A largely helical protein surface that mixes aliphatic and aromatic side chains with hydroxyl groups and charges poses a problem of balance: a binder must cover nonpolar area while compensating any polar group it removes from water. Here that surface belongs to a GbsR/MarR family transcriptional regulator from Actinomycetes, and the binder is a 63-residue miniprotein with two helices.

Target sequence: MEEEIIEMAVRTGLPRLTARVHLDLLLSEDGRRTAGELTRRLKVSPASVSVAVNYLVQHGYVRRERDPQRRRDIYVVDDDAWYHSIAISTRQTLEAAQAATSAAETSGLDTPVGQRLAKGGAFLERVSLDMMKSADRWRTLLA

Starting binder sequence: MKKKEIKKLTKEMEKAFSQQLFNFLLWGLFFKEIDDDSDEVDEMIKYFEKAYKEFLKLLKELI

Backbone model:
């Protein structure tokens, strides 16, 4: 399961370490880690951790909080952060589905290429919406 | 539509779907670990993994 999830992430262009950082945060007791903790736990360089957490924050997978007492950043995953990341990726997937539908029209809906593009776009749209609906259900169960 | 344009589009579609699926599966794992061992979560994971494999078949027909 975990290795399959990491392999899926790598297929999207996500670096392997970034996926490992995300998973470590998700499986942590309170969903919280400092960069130092990640460096020690994953046995990688501080620079590599910095790149990974910045990516996760930029794409909405993780929040950055400041600990004013210790003057360091804490990286946090919580219920709403994951939901927002799914919502963002759903919108991106629907845009790709629309691009396929538009390409089908340009290619001609009576051509084999146009028909395959239309089928691909329709499939992607349906599955993407089904995933978002499932995420909505899961969010309700956790509330 | 040019073959290069179709190939670029299929890569964009696969990347987008893979990102959405990754987020979904990661959350499914988290959900199972802390509060819910329900067969329902397992069935949802299997369903969308199967959907991804079917989508890859559709993309192969475009190339």
């Amino acid at each position: 399961m975990e290795e399959e999830i990491i392999e899926m992430a790598v297929r999207t262009g996500l670096p392997r370490l970034t996926a490992r950082v995300h998973l470590d945060l998700l499986l942590s007791e309170d969903g919280r880690r400092t960069a130092g903790e990640l460096t020690r736990r994953l046995k990688v360089s501080p620079a590599s951790v910095s790149v990974a957490v910045n990516y996760l924050v930029q794409h909405g997978y993780v929040r950055r909080e400041r600990d004013p007492q210790r003057r360091r950043d804490i990286y946090v995953v919580d219920d709403d952060a994951w939901y927002h990341s799914i919502a963002i990726s759903t919108r991106q997937t629907l845009e790709a589905a629309q691009a396929a539908t538009s390409a089908a029209e340009t290619s001609g809906l009576d051509t084999p290429v146009g028909q395959r593009l239309a089928k691909g776009g329709a499939f992607l749209e349906r599955v993407s919406l089904d995933m978002m609906k499932s995420a909505d259900r899961w969010r309700t169960l956790l509330a | 539509m040019k073959k290069k344009e179709i190939k670029k589009l299929t890569k964009e579609m696969e990347k987008a779907f893979s990102q959405q699926l990754f987020n979904f599966l990661l959350w499914g794992l988290f959900f199972k670990e802390i509060d819910d061992d329900s067969d329902e979560v397992d069935e949802m994971i299997k369903y969308f993994e199967k959907a991804y494999k079917e989508f890859l078949k559709l993309l192969k027909e475009l190339i």

All structures and binding outcomes are computational predictions, and none has been measured. Each variant is made from and compared with the parent, the best design up to that point. Changes always refer to binder residues.

## Variant 1

Gln19→Arg/Phe22→Gly/Val41→Ile/Leu62→Ile is predicted to improve binding. In the first helix, Gly22 gives up the ring's packing against target Ile5, Ala9 and Leu14, while Arg19 only grazes the target. In the second, Ile41 brushes target Trp138 and Ile62 keeps the leucine's partners. Binder Trp27 leaves target Trp138 but gains target His22 and a hydrogen bond to Ser85, so removing the phenyl ring may let the helix settle differently. All four changes are carried forward.

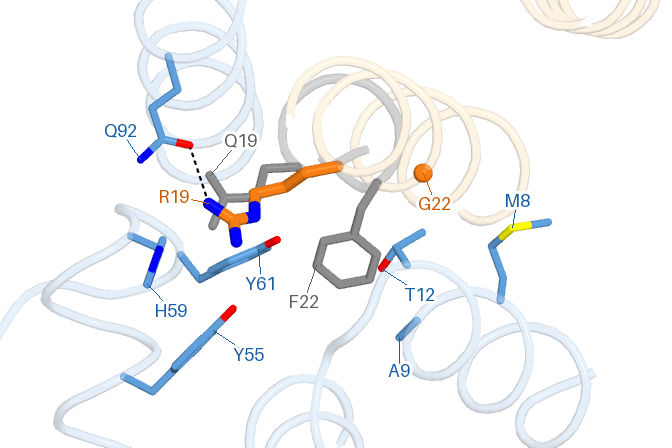
Gln19→Arg and Phe22→Gly, with old side chains in gray, new ones in orange, and target residues including Ala9, Thr12, His59 and Gln92 in blue. Throughout, dashed lines are the polar contacts of just the one model drawn; the text follows the consensus of the predictions, so the two can differ.

## Variant 2

Met13→Tyr/Trp27→Met/Ile62→His is predicted to destabilize the complex greatly. Met27 still meets target Leu26, Trp82 and Ile86, but lacks the indole's contact with His22 and its hydrogen bond to Ser85. Tyr13 trades target Ala100 and Gly120 for Ala96, and His62 replaces packing against target Arg116 and Leu117 with a backbone hydrogen bond. Any of these losses could contribute.

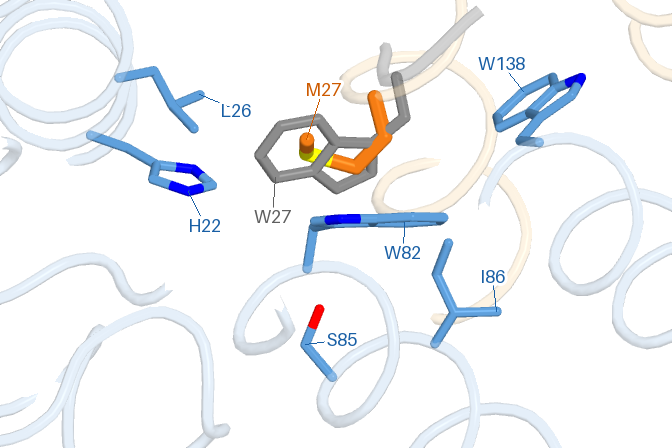
Trp27→Met among target His22, Leu26, Trp82, Ser85 and Ile86.

## Variant 3

Lys7→Leu/Arg19→His/Phe55→Val is predicted to be tolerated without benefit, so the parent stays. Position 7 makes no lasting target contact in either form. His19 settles against target Tyr61 and Ser89, and Val55 still reaches target Phe123 and Leu124. The histidine's new packing may offset the smaller side chain at 55.

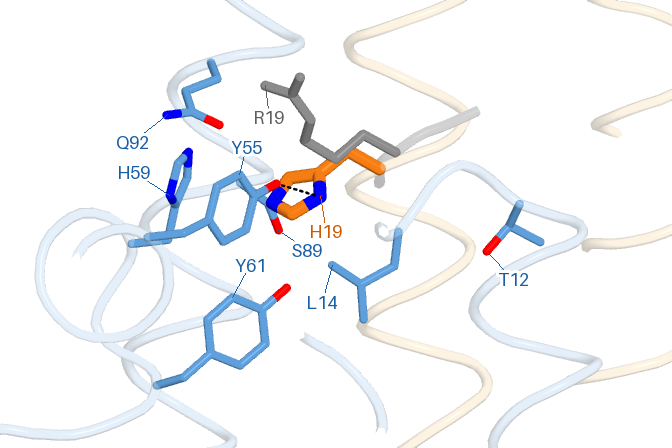
Arg19→His beside target His59, Tyr61, Ser89 and Gln92.

## Variant 4

Ala16→Glu/Phe31→Tyr/Glu33→Arg/Ile62→Phe is strongly disfavored by the calculation. Glu16 brings a carboxylate against target Gln92, Thr93 and Ala96, none of which can balance its charge. Tyr31 gains a hydrogen bond to target Asp79 but loses Trp138, Phe62 loses target Leu117, and Arg33 stays on target Met1. Binder Trp27 also loses its bond to target Ser85. The added polarity plausibly fails to repay the lost packing.

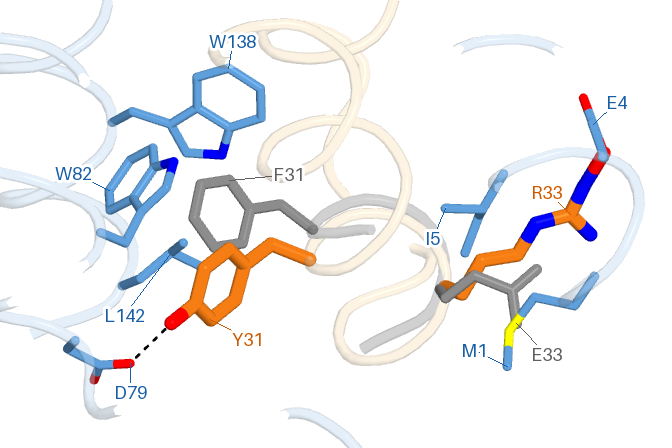
Phe31→Tyr and Glu33→Arg with target Met1, Glu4, Asp79, Trp82 and Trp138.

## Variant 5

Leu21→Phe/Asn23→Ile/Leu29→Glu/Ala51→Lys leaves predicted binding essentially unchanged and is not retained. Ile23 stays against target Ser85 and Ile86 without the asparagine's hydrogen bonds to Ser89 and the Ser85 backbone, suggesting that these are dispensable. Positions 21 and 29 keep their partners, while Lys51 adds contact with target Phe123.

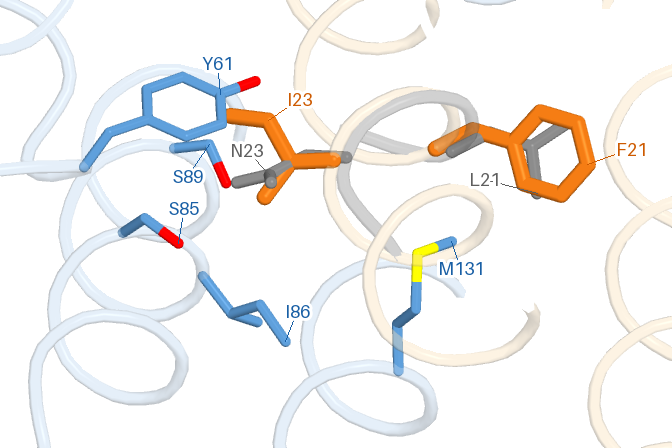
Asn23→Ile and Leu21→Phe near target Tyr61, Ser85, Ile86, Ser89 and Met131.

## Variant 6

Gln20→Tyr/Phe55→Leu/Ile62→Met is expected to hurt considerably. Binder Gln20 hydrogen-bonds to target Thr90, Thr93 and Ser128. Tyrosine keeps the Thr90 bond and reaches the target backbone, but forfeits the other side-chain bonds, and its rigid ring may fit poorly. Leu55 also loses target Leu124, whereas Met62 preserves the existing contacts.

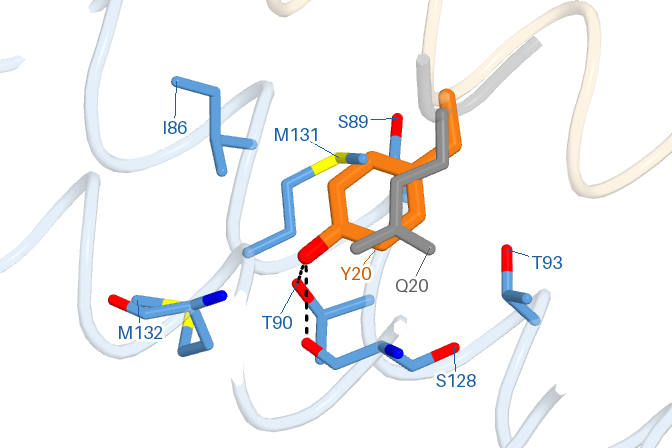
Gln20→Tyr amid target Thr90, Thr93, Ser128, Met131 and Met132.

## Variant 7

Asn23→Thr/Leu26→Phe/Leu58→Val is predicted to stabilize the complex. Where Leu26 meets target Ile5, Phe26 spreads across target Ala9, His22 and Leu26, plausibly filling this mostly nonpolar patch better. Thr23 keeps the asparagine's packing but hydrogen-bonds to target Tyr61 in place of Ser85 and Ser89. Val58 retains target Phe123 and releases Lys119. The three changes together define the new parent.

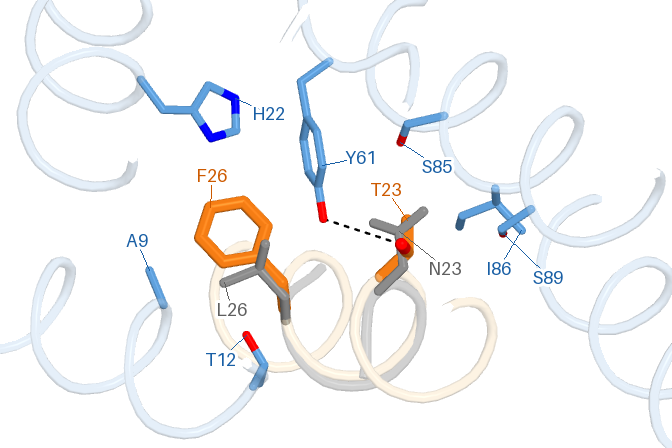
Asn23→Thr and Leu26→Phe with target Ala9, His22, Tyr61 and Ser85.

## Variant 8

For Gln20→Thr/Thr23→Trp/Ala51→Phe, the predicted effect is neutral, and the parent is kept. Thr20 loses target Ser128 but hydrogen-bonds to Ser89 and Thr93. Trp23 exchanges the bond to target Tyr61 for wider packing that takes in Thr12, Leu14 and His22, and Phe51 shifts from target Val127 to Phe123. Position 23 apparently has room for a large ring.

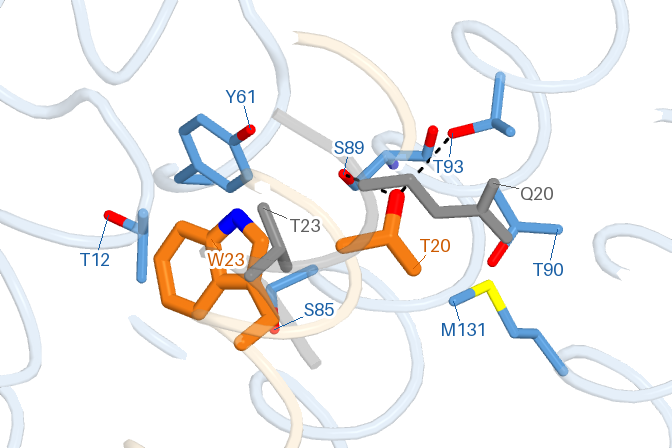
Gln20→Thr and Thr23→Trp near target Thr12, Tyr61, Ser89 and Thr93.

## Variant 9

Gln20→Pro/Phe48→Tyr/Phe55→Val is predicted to be severely damaging. Pro20 touches only target Ser89 and makes none of the glutamine's hydrogen bonds; lacking an amide hydrogen, it probably also distorts the first helix. Tyr48 gains polar bonds, including to target Ser134, but leaves Val127, and Val55 loses target Leu124.

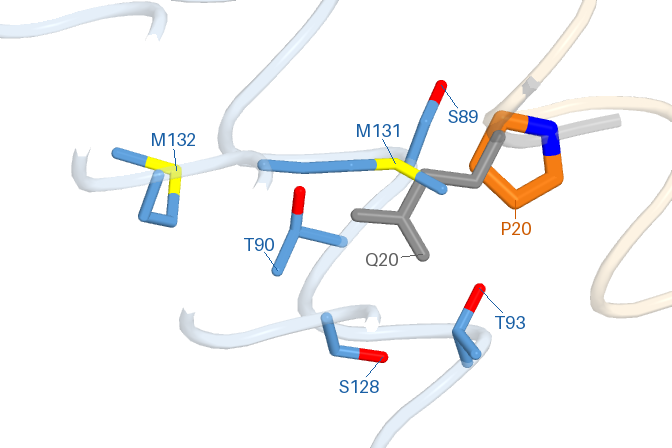
Gln20→Pro facing target Ser89, Thr90, Thr93 and Ser128.

## Variant 10

Leu9→Gln/Phe48→Met is predicted to impair binding. Gln9 still lies on target Ala99 and Ala100, whose methyl groups offer an amide no polar partner. Met48 keeps target Asp130 and Met131 but no longer spans Val127 and Ser134. Both changes plausibly weaken hydrophobic packing.

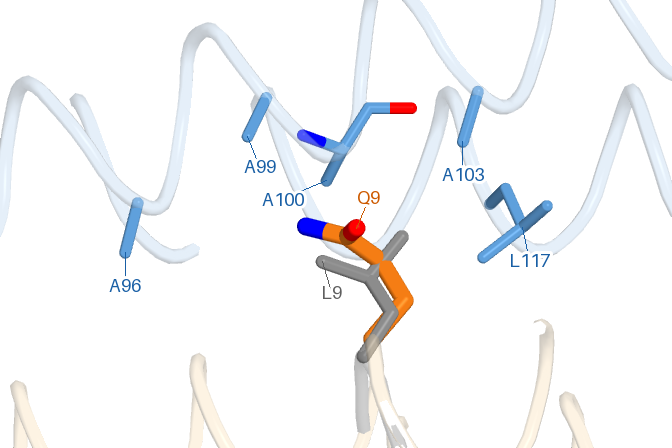
Leu9→Gln beside target Ala96, Ala99, Ala100 and Ala103.

## Variant 11

Gln20→Met/Glu33→Lys is predicted to be advantageous. Met20 abandons the glutamine's hydrogen bonds and packs against target Ser89, Thr90, Thr93, Val127 and Met131; a flexible thioether should cost less to bury than an amide. Late in the first helix, Glu33 sits near the like charge of target Glu4, whereas Lys33 forms a salt bridge with it and rests on target Met1 and Ile5. Either change could supply the gain, and both enter the parent.

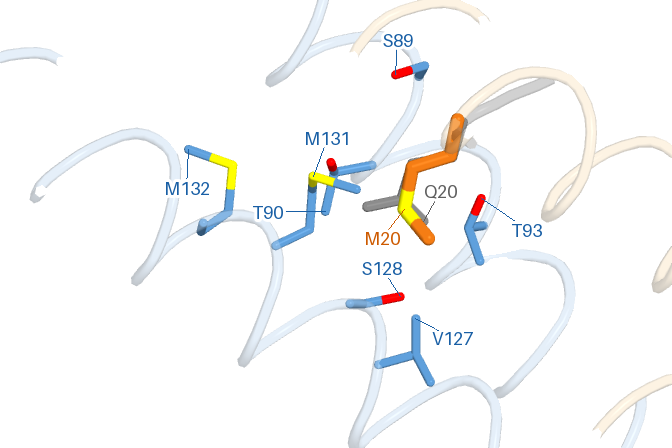
Gln20→Met among target Ser89, Thr90, Thr93, Val127 and Met131.

## Variant 12

Ala16→Trp/Met44→Tyr/Phe48→Ile is predicted to impair binding sharply. Trp16 keeps the backbone hydrogen bond to target Thr93 but packs against Gln92 and Ala96 instead, perhaps because it is too large for the alanine's place. Tyr44 trades target Arg137 for Trp138. The shorter, branched Ile48 retains only target Met131 from the phenyl ring's broad footprint.

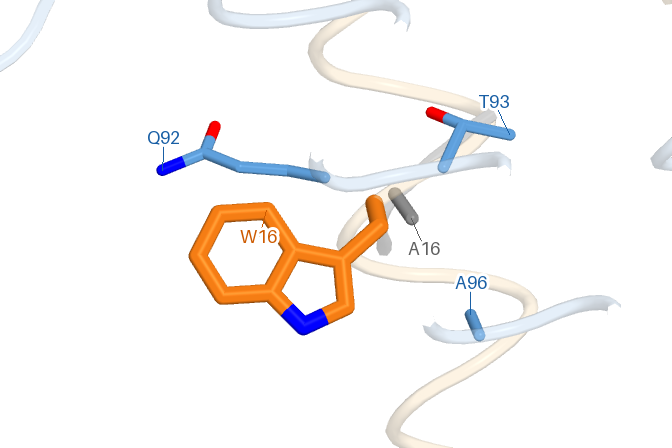
Ala16→Trp next to target Gln92, Thr93 and Ala96.

## Variant 13

With Phe17→Val/Leu25→Ala/Phe48→Leu/Phe55→Met, the complex is predicted to be greatly destabilized. Val17 loses target Val127, and Leu48 is left with only a glancing contact to that residue. Met55 keeps the ring's partners, and Ala25 rests on target Met8. The contacts therefore point toward positions 17 and 48, although binder Met20 also slips off target Ser89 and Thr90.

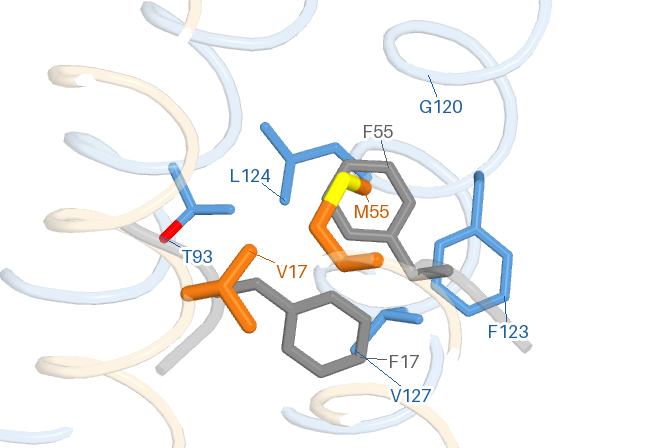
Phe55→Met and Phe17→Val with target Gly120, Phe123, Leu124 and Val127.

## Variant 14

Phe31→Leu/Phe48→Glu/Ala51→Asn/Ile62→Leu is heavily disfavored by the calculation. Glu48 holds only target Met131 and places a negative charge where the ring covered Val127 and the acidic Asp130, a likely mismatch. Leu31 loses target Trp82, Asn51 moves from target Phe123 to Val127, and Leu62 keeps the isoleucine's contacts.

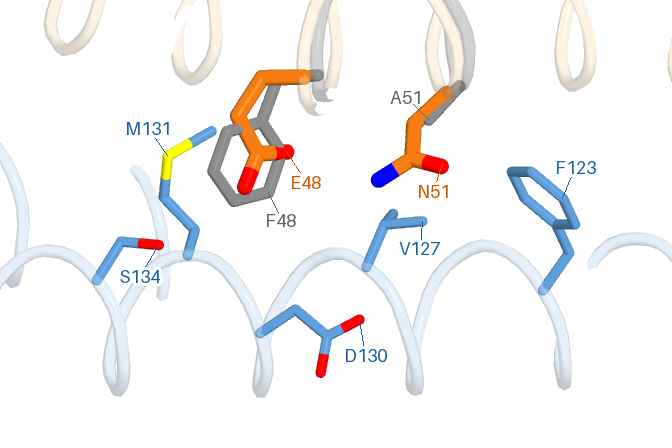
Phe48→Glu and Ala51→Asn along target Phe123, Val127, Asp130 and Met131.

## Variant 15

Glu12→Tyr/Met20→Gln/Met44→Asp is expected neither to help nor to hurt, leaving the parent in place. Gln20 recovers its hydrogen bonds, and Tyr12 covers target Ala96 and Ala99. Asp44 replaces the methionine's packing with a salt bridge to target Arg137 and a hydrogen bond to Trp138. With binder Lys33 present, glutamine and methionine may be comparable at 20, though the other changes could mask a difference.

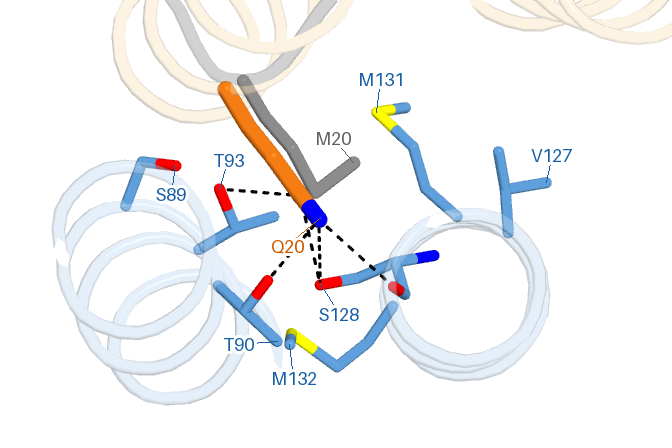
Met20→Gln amid target Thr90, Thr93, Val127 and Ser128.

## Variant 16

Leu21→Phe/Phe55→Val is predicted to be damaging. Phe21 merely skims target Met131, while Val55 keeps target Phe123 and Leu124 but cannot reach Gly120. A large ring may suit the space that a glycine leaves on a helix. Each change also occurs in an earlier neutral variant, so the cost seems to depend on context.

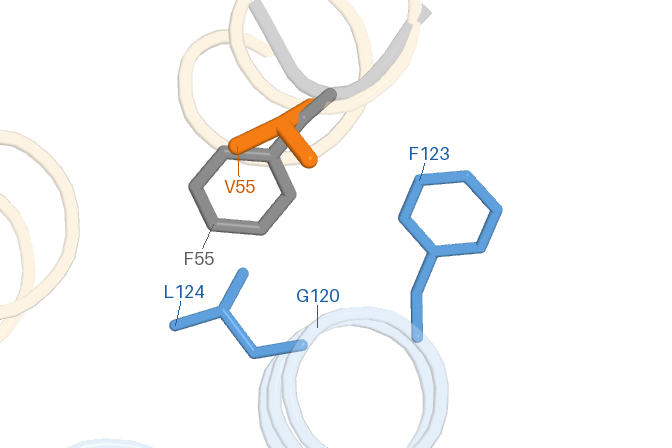
Phe55→Val against target Gly120, Phe123 and Leu124.

## Variant 17

Leu9→His/Leu25→Phe/Phe30→Lys/Ala51→Val is expected to hurt badly. His9 and Val51 touch more of the target than their predecessors, and Phe25 settles on target Met8. However, Lys30 loses target Leu23 and brings a charge beside Leu26, while the polar His9 lies among target alanines and Leu117. Poor chemical matching probably outweighs the added contact.

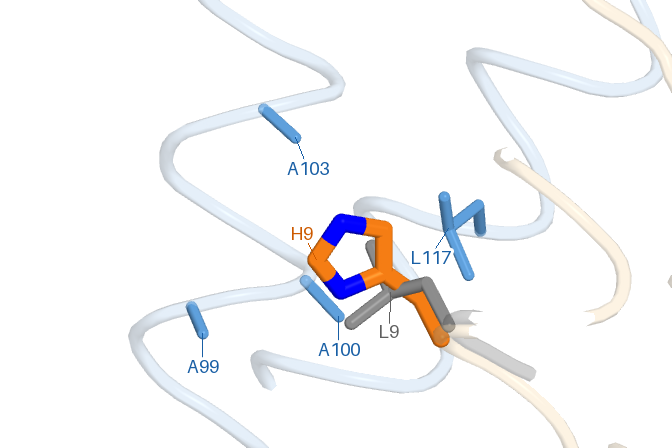
Leu9→His near target Ala99, Ala100, Ala103 and Leu117.

## Variant 18

Phe17→Leu/Thr23→Asn/Met44→Asp/Ala51→Lys is disfavored by the calculation. Asn23 adds hydrogen bonds to target Ser85 and Ser89, Asp44 pairs with target Arg137, and Lys51 reaches target Val127. Leu17 keeps target Leu124 but loses Val127. The new polar bonds may only repay their own desolvation, leaving the missing ring uncompensated.

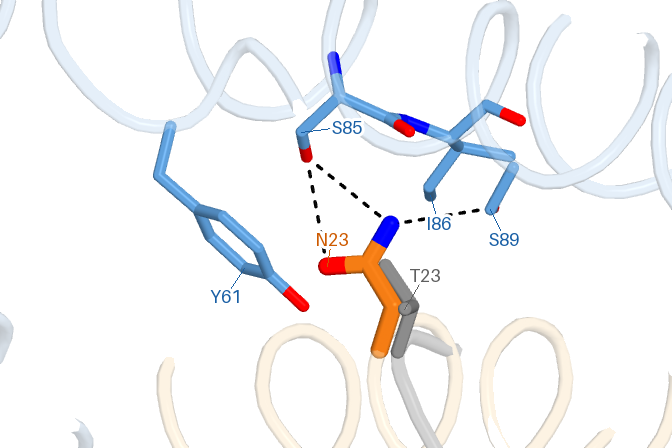
Thr23→Asn beside target Tyr61, Ser85, Ile86 and Ser89.

## Variant 19

Phe17→Leu/Glu40→Leu/Val58→Ile is predicted to destabilize the complex. Leu17 again falls short of target Val127. Leu40 still lies against target Arg137 and Leu141 but cannot form the glutamate's salt bridge, while Ile58 keeps the valine's partners. The lost ring and the lost charge pair are both plausible causes.

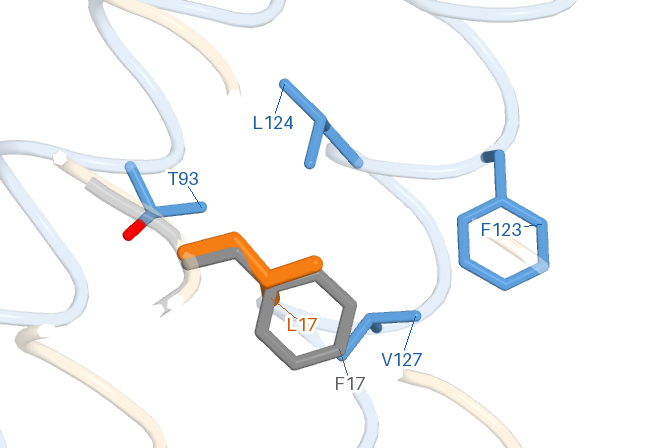
Phe17→Leu with target Thr93, Phe123, Leu124 and Val127.

## Final design and site preferences

Variant 11 is the best design overall and is predicted to bind far better than the start. It carries Gln19→Arg/Gln20→Met/Phe22→Gly/Asn23→Thr/Leu26→Phe/Glu33→Lys/Val41→Ile/Leu58→Val/Leu62→Ile.

Final binder sequence: MKKKEIKKLTKEMEKAFSRMLGTFLFWGLFFKKIDDDSDEIDEMIKYFEKAYKEFLKVLKEII

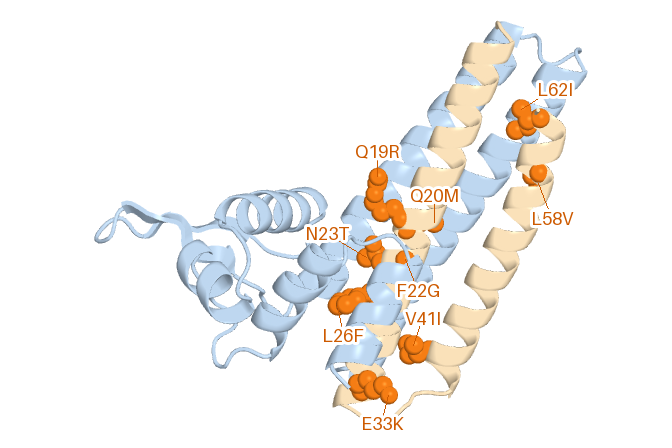
The final complex, with the target in pale blue, the binder in pale orange and side chains that differ from the start as orange spheres.

Because every variant combines changes, preferences at single positions are inferences. The predictions favor aromatic side chains at binder 17, 48 and 55, along the target helix from Gly120 to Ser134. Every variant replacing Phe17 or Phe48 is disfavored, while Phe55 is somewhat more forgiving. A second aromatic group, binder Phe26, Trp27, Phe30 and Phe31, covers the target surface around His22, Leu26, Trp82 and Trp138.

Around these, the calculation favors aliphatic residues at binder 9 and 62, a small one at 16, and flexible methionine or glutamine at 20, with threonine also tolerated there. Binder 23 accepts varied side chains. At the edges, the favored design pairs binder Lys33 with target Glu4 and binder Glu40 with target Arg137. The predictions argue against proline or tyrosine at 20, bulk at 16, polar groups at 9, 30 or 48, and giving up aromatic packing for extra hydrogen bonds.